Editing a nanobody against a Bacteroidota YciI family protein

The binder, a nanobody, covered one face of a helix and the loop that follows it on a YciI family protein from Bacteroidota. All structures here were computed, and every effect on binding is a prediction from them rather than a measurement.

Target sequence: MNEFVLIFRSNGDPHANPSSEQIQERMKWMNTVTAQNKLADSGKRLFGSHATLVESGKKVTAVDDLTTHSYVNGYIVVKTATIEEAIELAKTNPILEMGGSIEVRAVIPPVR

Starting binder, numbered sequentially rather than by an antibody scheme: QVQLQESGGGLVQPGGSLRLSCAASGSLSSNSSMGWYRQAPGKQREQVATIFSDGDLIYADSVKGRFTISRDNAKNTVYLQMNSLKPEDTAVYYCNAIQATRGGKFKISWGQGTQVTVSS

This is the structural model for those sequences.
Amino acid sequence: MNEFVLIFRSNGDPHANPSSEQIQERMKWMNTVTAQNKLADSGKRLFGSHATLVESGKKVTAVDDLTTHSYVNGYIVVKTATIEEAIELAKTNPILEMGGSIEVRAVIPPVR
Amino acid sequence: QVQLQESGGGLVQPGGSLRLSCAASGSLSSNSSMGWYRQAPGKQREQVATIFSDGDLIYADSVKGRFTISRDNAKNTVYLQMNSLKPEDTAVYYCNAIQATRGGKFKISWGQGTQVTVSS
């Protein structure tokens, strides 16, 4: 089994609370991943607003105005044999029905 | 955090019945699921039954028609009525809860498990 980070991006209002229906759909997806023994880390939810970029030269820039752009709002780590399996899990996530996206990245294994 | 405690496991003959209970202590949000998983020796843990807060149910194909999940929300307790038990139902049964918390994060809790043995 290998680990893959699923990075969630949304394009909705970052201050809006999810509806009861949205929470239930997310929970059923979490149940699916758990039921298949594919959950490695339930991750964190991230605020989509007030993101800050620190760049070369130690420049600090606020990242504003997400009403017209996507923003990262969380991540989860899954464990699957291949990236293709992780992608198939991601395809079933309800964020895609809401116009969001999921970036799938392999986790570099720890040094033995 | 939520603590899950299973009870009701034991030894039973083929064709018999058992009722498992899982009580959640601590704070369990109204937006939660509760359910049962099992792990037989040398096998991966598998979902048996899950009940969601909107009333939706999931059953493994191998238990449909024989097992019934139910939930007492006032007591934060989930039950698994197991009828027509077979030797292949022998496993450790684990209670599971998935709850939504403030900020949209999910927390996943597991019980310690209760043994069910179906044998002559």

At the start, the binder's CDR3 laid Ile98 and Phe106 around target Met27, while CDR2 gathered Phe52, Asp54 and Asp56 around target Lys28. CDR1 reached the beginning of the helix, and framework residues met its far end. Each mutant was made from the best binder so far, called the working design.

The edits p.Ser53Gly and p.Lys105Asn strengthened predicted binding. In CDR3, Lys105 had sat near the like charge of target Lys44. Asn105 packed against that lysine and target Arg45 and hydrogen-bonded to the arginine's backbone. Relief of repulsion plausibly outweighed the hydrogen bond that CDR2's Ser53 had made to target Gln24. This mutant became the working design.

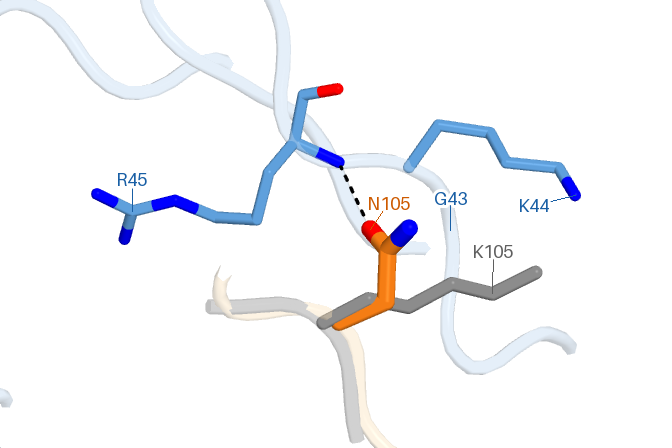
The p.Lys105Asn edit, old side chain gray and new orange, with target Gly43, Lys44 and Arg45 in blue. These views use one predicted model apiece and draw its polar contacts as dashes; the discussion ignores those that don't recur across predictions.

Predicted affinity for p.Gly53Leu with p.Phe106Met stayed about the same. Met106 kept the ring's packing against target Arg26, Met27 and Met30, suggesting that a flexible hydrophobic side chain could serve there. Leu53, like glycine, only grazed target Gln24. Neither edit was kept.

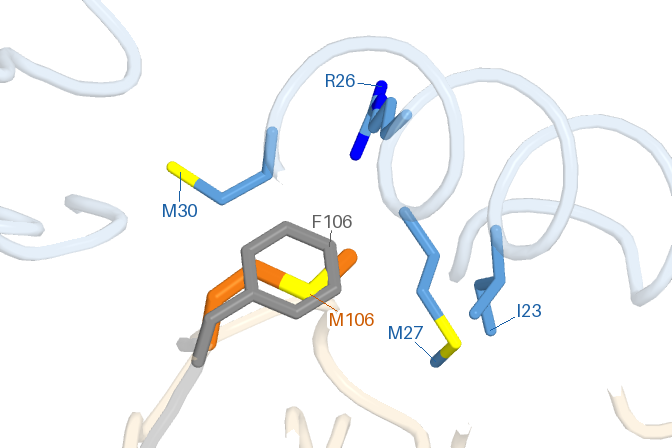
The p.Phe106Met edit beside target Ile23, Arg26, Met27 and Met30.

With p.Asp54His and p.Asn105Tyr, the modelled interface was worse than the working design's. His54 still lay against target Gln24 but lacked the salt bridge to target Lys28. Tyr105 rested on target Arg45 without the hydrogen bond to its backbone. Either polar loss could have mattered, and both edits were dropped.

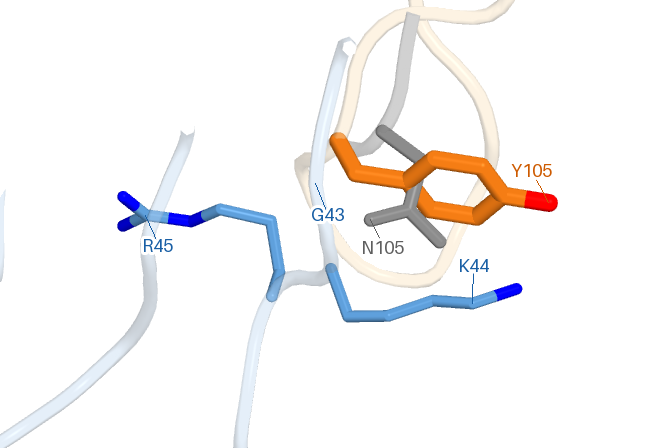
The p.Asn105Tyr edit beside target Gly43, Lys44 and Arg45.

In the model, p.Asn31Trp with p.Ile98Thr appeared to leave binding no better or worse. In CDR1, Trp31 added packing against target Ile23, while the smaller Thr98 kept target Met27 but lost target Asn31. Gain and loss may have cancelled, and the working design stood.

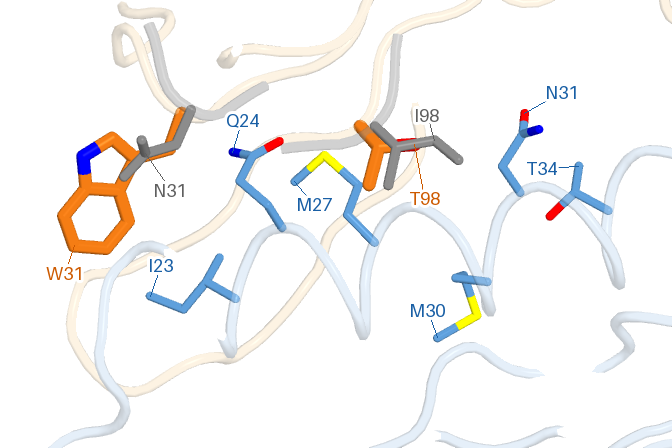
The p.Asn31Trp and p.Ile98Thr edits with target Ile23, Gln24, Met27 and Asn31.

The CDR3 pair p.Ala100Pro and p.Gly104Leu was predicted to be affinity-reducing. Pro100 pressed more closely on target Ile23 and Met27, as did Leu104 on target Arg45, although binder Ser33 eased away from that methionine. The contacts did not explain the decline; adding proline and removing glycine may have strained the loop. The pair was discarded.

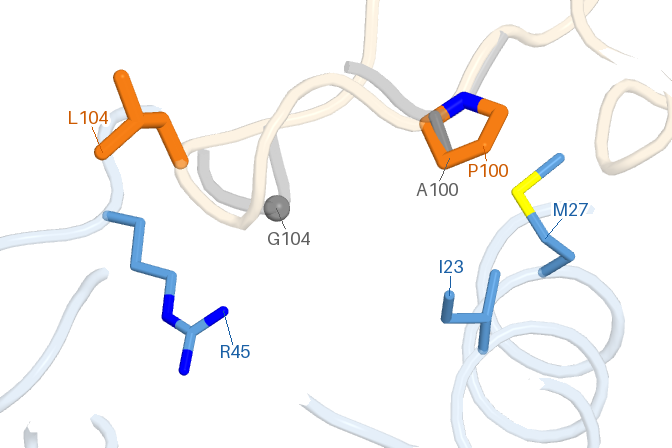
The p.Gly104Leu and p.Ala100Pro edits with target Ile23, Met27 and Arg45.

Together, p.Phe52Asp and p.Ile98Gln greatly weakened predicted binding. The Phe52 ring had covered target Met27, Lys28 and Asn31, whereas Asp52 offered only a salt bridge to the lysine. Gln98 hydrogen-bonded to target Asn31 and Thr34 but also gave up target Met27. The new polar bonds probably could not repay the lost nonpolar burial, and neither edit was retained.

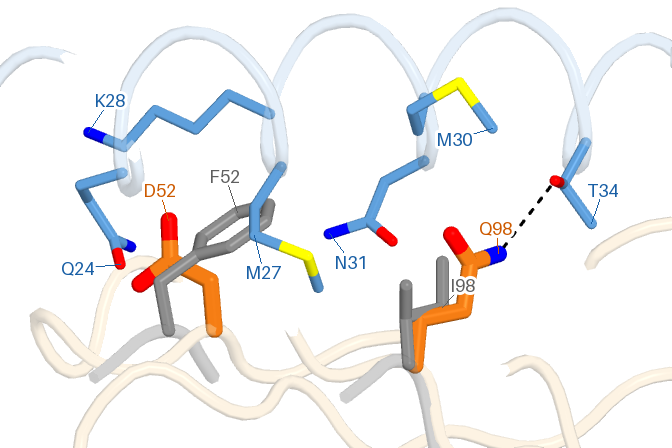
The p.Ile98Gln and p.Phe52Asp edits with target Met27, Lys28, Asn31 and Thr34.

Predicted affinity for p.Asn31Glu with p.Ala100Leu went up. Glu31 kept a backbone hydrogen bond to target Gln24 and added packing against target Ile23. Leu100 settled onto target Ile23 and Met27, which alanine had hardly reached. Binder Ile98 and Ile108 also engaged target Met30, and binder Phe106 reached target Ile76. Fuller coverage of this hydrophobic surface probably helped, and both edits entered the working design.

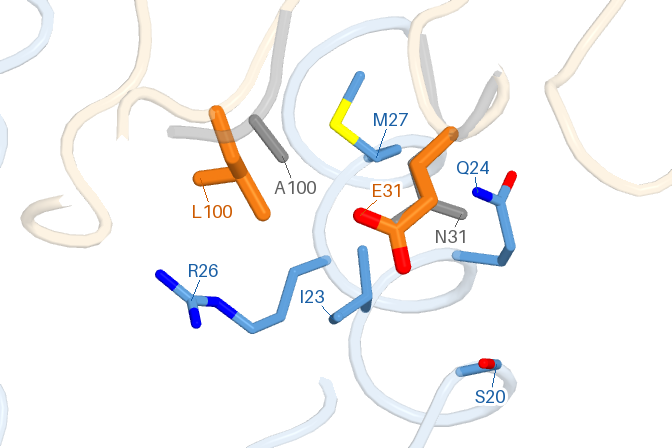
The p.Asn31Glu and p.Ala100Leu edits with target Ser20, Ile23, Gln24 and Met27.

With p.Gln99Asp and p.Thr101Asp in CDR3, the computed interface was better than the working design's. Before and after, position 99 only brushed target Met27 and position 101 had no lasting contact. Binder Glu31 gained a hydrogen bond to target Gln24, but other contacts lapsed, including binder Leu100's with target Ile23. The contacts gave no clear explanation, though added negative charge might have suited a site rich in lysine and arginine. Both edits were carried forward.

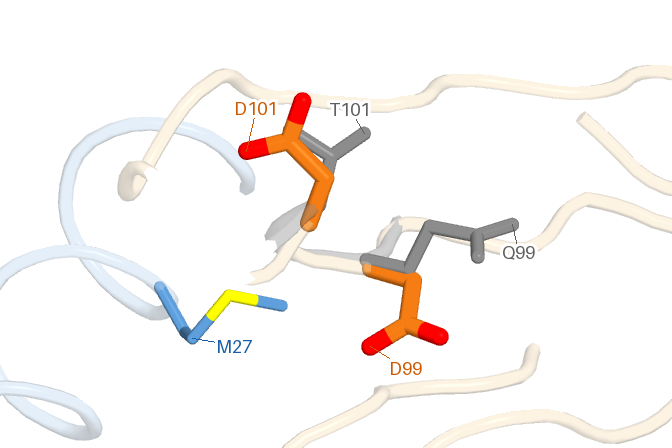
The p.Gln99Asp and p.Thr101Asp edits with target Met27.

In the model, p.Gly53Asp with p.Asp99Thr appeared to make binding worse. Asp53 remained marginal at target Gln24, and Thr99 made no steady contact. Binder Leu100 came off target Met27, and binder Glu31 and Gly104 lost backbone hydrogen bonds to target Gln24 and Arg26, respectively, so the harm may have been indirect. The mutant was set aside.

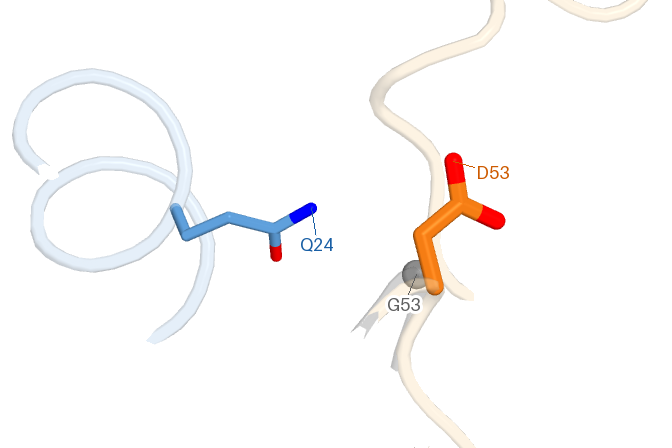
The p.Gly53Asp edit beside target Gln24.

The combination of p.Asp54Tyr and p.Asn105Trp was computed to be affinity-reducing. Trp105 spread across target Phe8, Lys44, Arg45 and Gly74 through Ile76, exchanging the hydrogen bond to the arginine's backbone for others. Tyr54 hydrogen-bonded to target Ser20 but surrendered the salt bridge to target Lys28. Broader contact apparently did not cover these losses, and the edits were dropped.

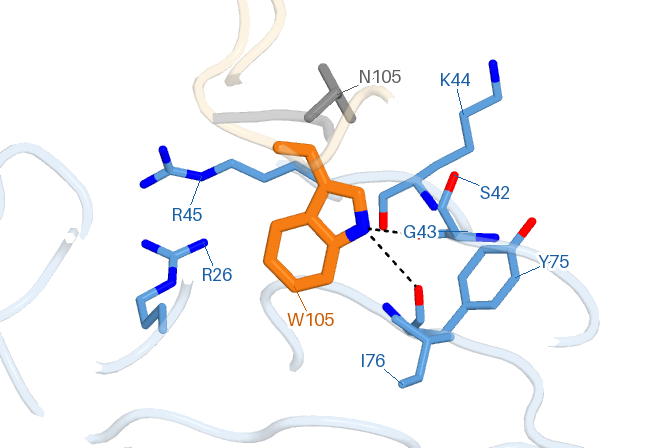
The p.Asn105Trp edit with target Ser42, Lys44, Arg45, Tyr75 and Ile76.

The edits p.Glu31Asp and p.Phe106Trp left predicted binding essentially unchanged. The shorter Asp31 stayed against target Ile23 but lost the side-chain hydrogen bonds to target Ser20 and Gln24. Trp106 preserved the phenylalanine's packing and added target Ser42, suggesting room for a larger ring. Neither was adopted.

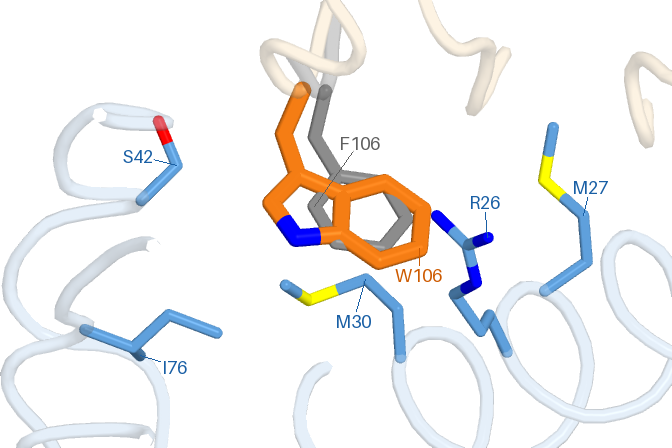
The p.Phe106Trp edit with target Arg26, Met27, Met30, Ser42 and Ile76.

Predicted affinity for p.Asp56Glu with p.Phe106Asn went down. Glu56 maintained the salt bridge to target Lys28, but Asn106 held only target Met30, abandoning target Arg26, Met27 and Ile76. A small polar side chain on that largely nonpolar patch was the likelier cause. The working design stayed as it was.

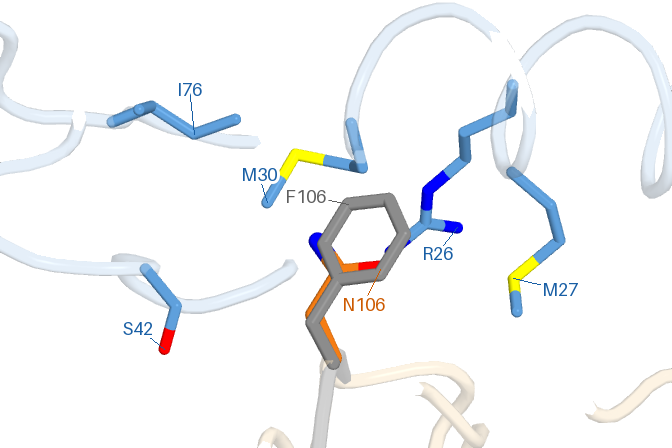
The p.Phe106Asn edit with target Arg26, Met27, Met30 and Ile76.

For p.Ser33Trp in CDR1 and p.Thr50Ser in CDR2, the modelled interface was poorer than the working design's. Position 50 still only skimmed target Asn31. Where serine had made little contact, Trp33 lay across target Met27, Lys28 and Asn31, and binder Phe52 shifted off the latter two. The bulky indole may have crowded its neighbour, and the mutant was discarded.

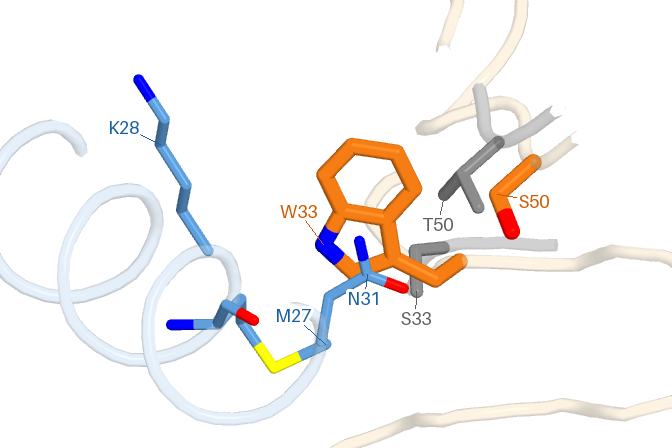
The p.Ser33Trp and p.Thr50Ser edits with target Met27, Lys28 and Asn31.

As modelled, p.Ile98Thr with p.Gly103Ala seemed neither to help nor to hurt binding. Thr98 gave up target Met30 and Asn31 but stayed on target Met27, perhaps the contact that mattered most there. Ala103 in CDR3, like glycine, scarcely met target Arg45. Neither edit was kept.

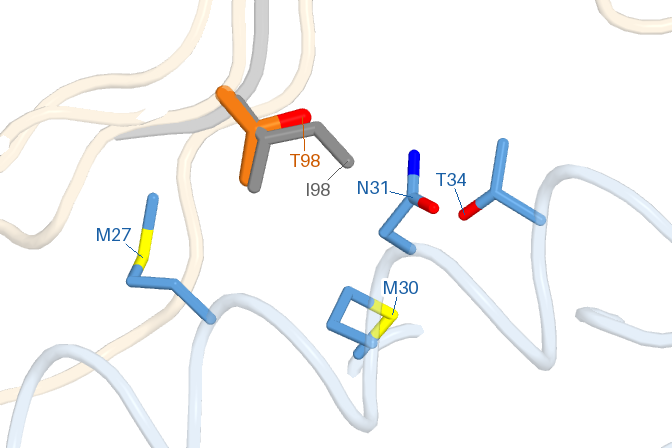
The p.Ile98Thr edit with target Met27, Met30, Asn31 and Thr34.

The pair p.Ser33Leu and p.Gly53Ser was predicted to be roughly affinity-neutral. Leu33 packed against target Met27 and Asn31 without dislodging binder Phe52. Ser53 restored its original hydrogen bond to target Gln24, while binder Glu31 lost one to target Ser20. The working design was retained.

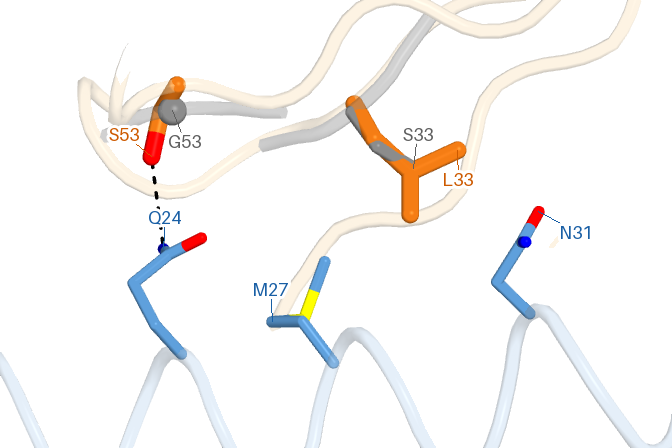
The p.Ser33Leu and p.Gly53Ser edits with target Gln24, Met27 and Asn31.

Introducing p.Glu31Lys and p.Asn105Thr left expected binding about where it was. Lys31 lost the glutamate's side-chain hydrogen bonds but kept target Ile23 and the backbone bond to target Gln24, suggesting that an acid was not essential there. Thr105, small and neutral like asparagine, still bonded to the backbone of target Arg45. The edits were not taken up.

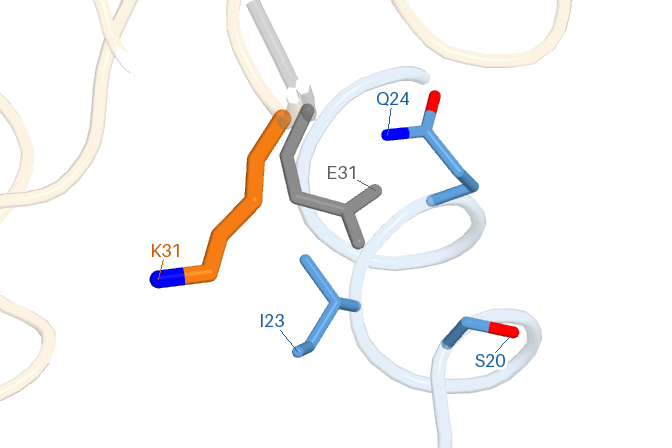
The p.Glu31Lys edit beside target Ser20, Ile23 and Gln24.

Predicted affinity for p.Gly53Ala with p.Leu100Ile stayed about level. Ile100 covered target Met27 as leucine had, consistent with their similar size and hydrophobicity, and Ala53 remained at the fringe of target Gln24. The working design did not change.

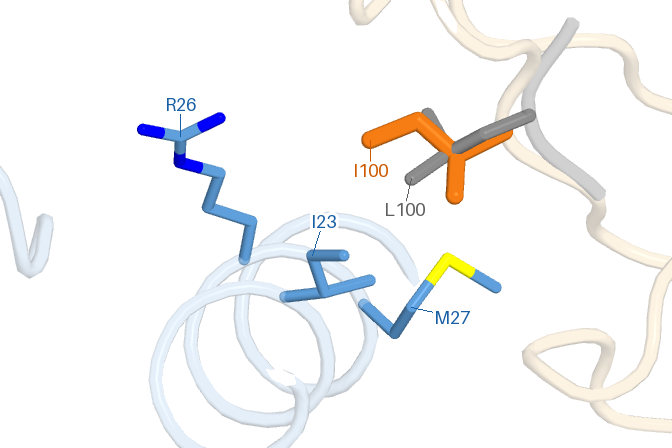
The p.Leu100Ile edit beside target Ile23, Arg26 and Met27.

The best design overall carried p.Asn31Glu, p.Ser53Gly, p.Gln99Asp, p.Ala100Leu, p.Thr101Asp and p.Lys105Asn. Its interface was modelled with confidence, and its predicted binding was far better than the starting binder's.

Final sequence: QVQLQESGGGLVQPGGSLRLSCAASGSLSSESSMGWYRQAPGKQREQVATIFGDGDLIYADSVKGRFTISRDNAKNTVYLQMNSLKPEDTAVYYCNAIDLDRGGNFKISWGQGTQVTVSS

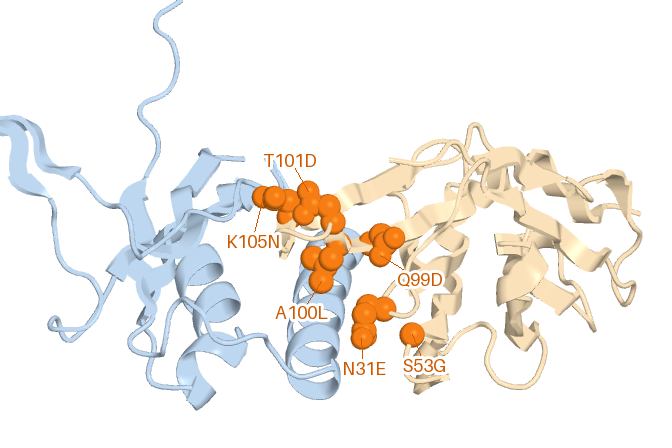
The whole final complex, target pale blue and binder pale orange, with side chains that differ from the start as orange spheres.

The predictions favored hydrophobic cover over the target helix, particularly Met27 and Met30, though paired edits left each position's role an inference. On the binder, that meant Phe52, a large hydrophobic residue at 106, leucine or isoleucine at 100, and isoleucine or threonine at 98, supported by Ile108. The binder's framework residues Tyr37, Arg45, Gln47 and Trp110 held the helix's far end and the start of the loop.

Around that core, the predictions favored acids at binder positions 54 and 56 for target Lys28, a small neutral residue at 105 bonding to the backbone of target Arg45, and aspartates at binder positions 99 and 101. Binder position 31 tolerated varied side chains, and 53 accepted several uncharged ones. The binder features to avoid were those of the poorer designs: small polar replacements for Phe52 or Phe106, glutamine at 98, loss of Asp54, lysine or large rings at 105, tryptophan at 33, aspartate at 53, and proline at 100 paired with leucine at 104.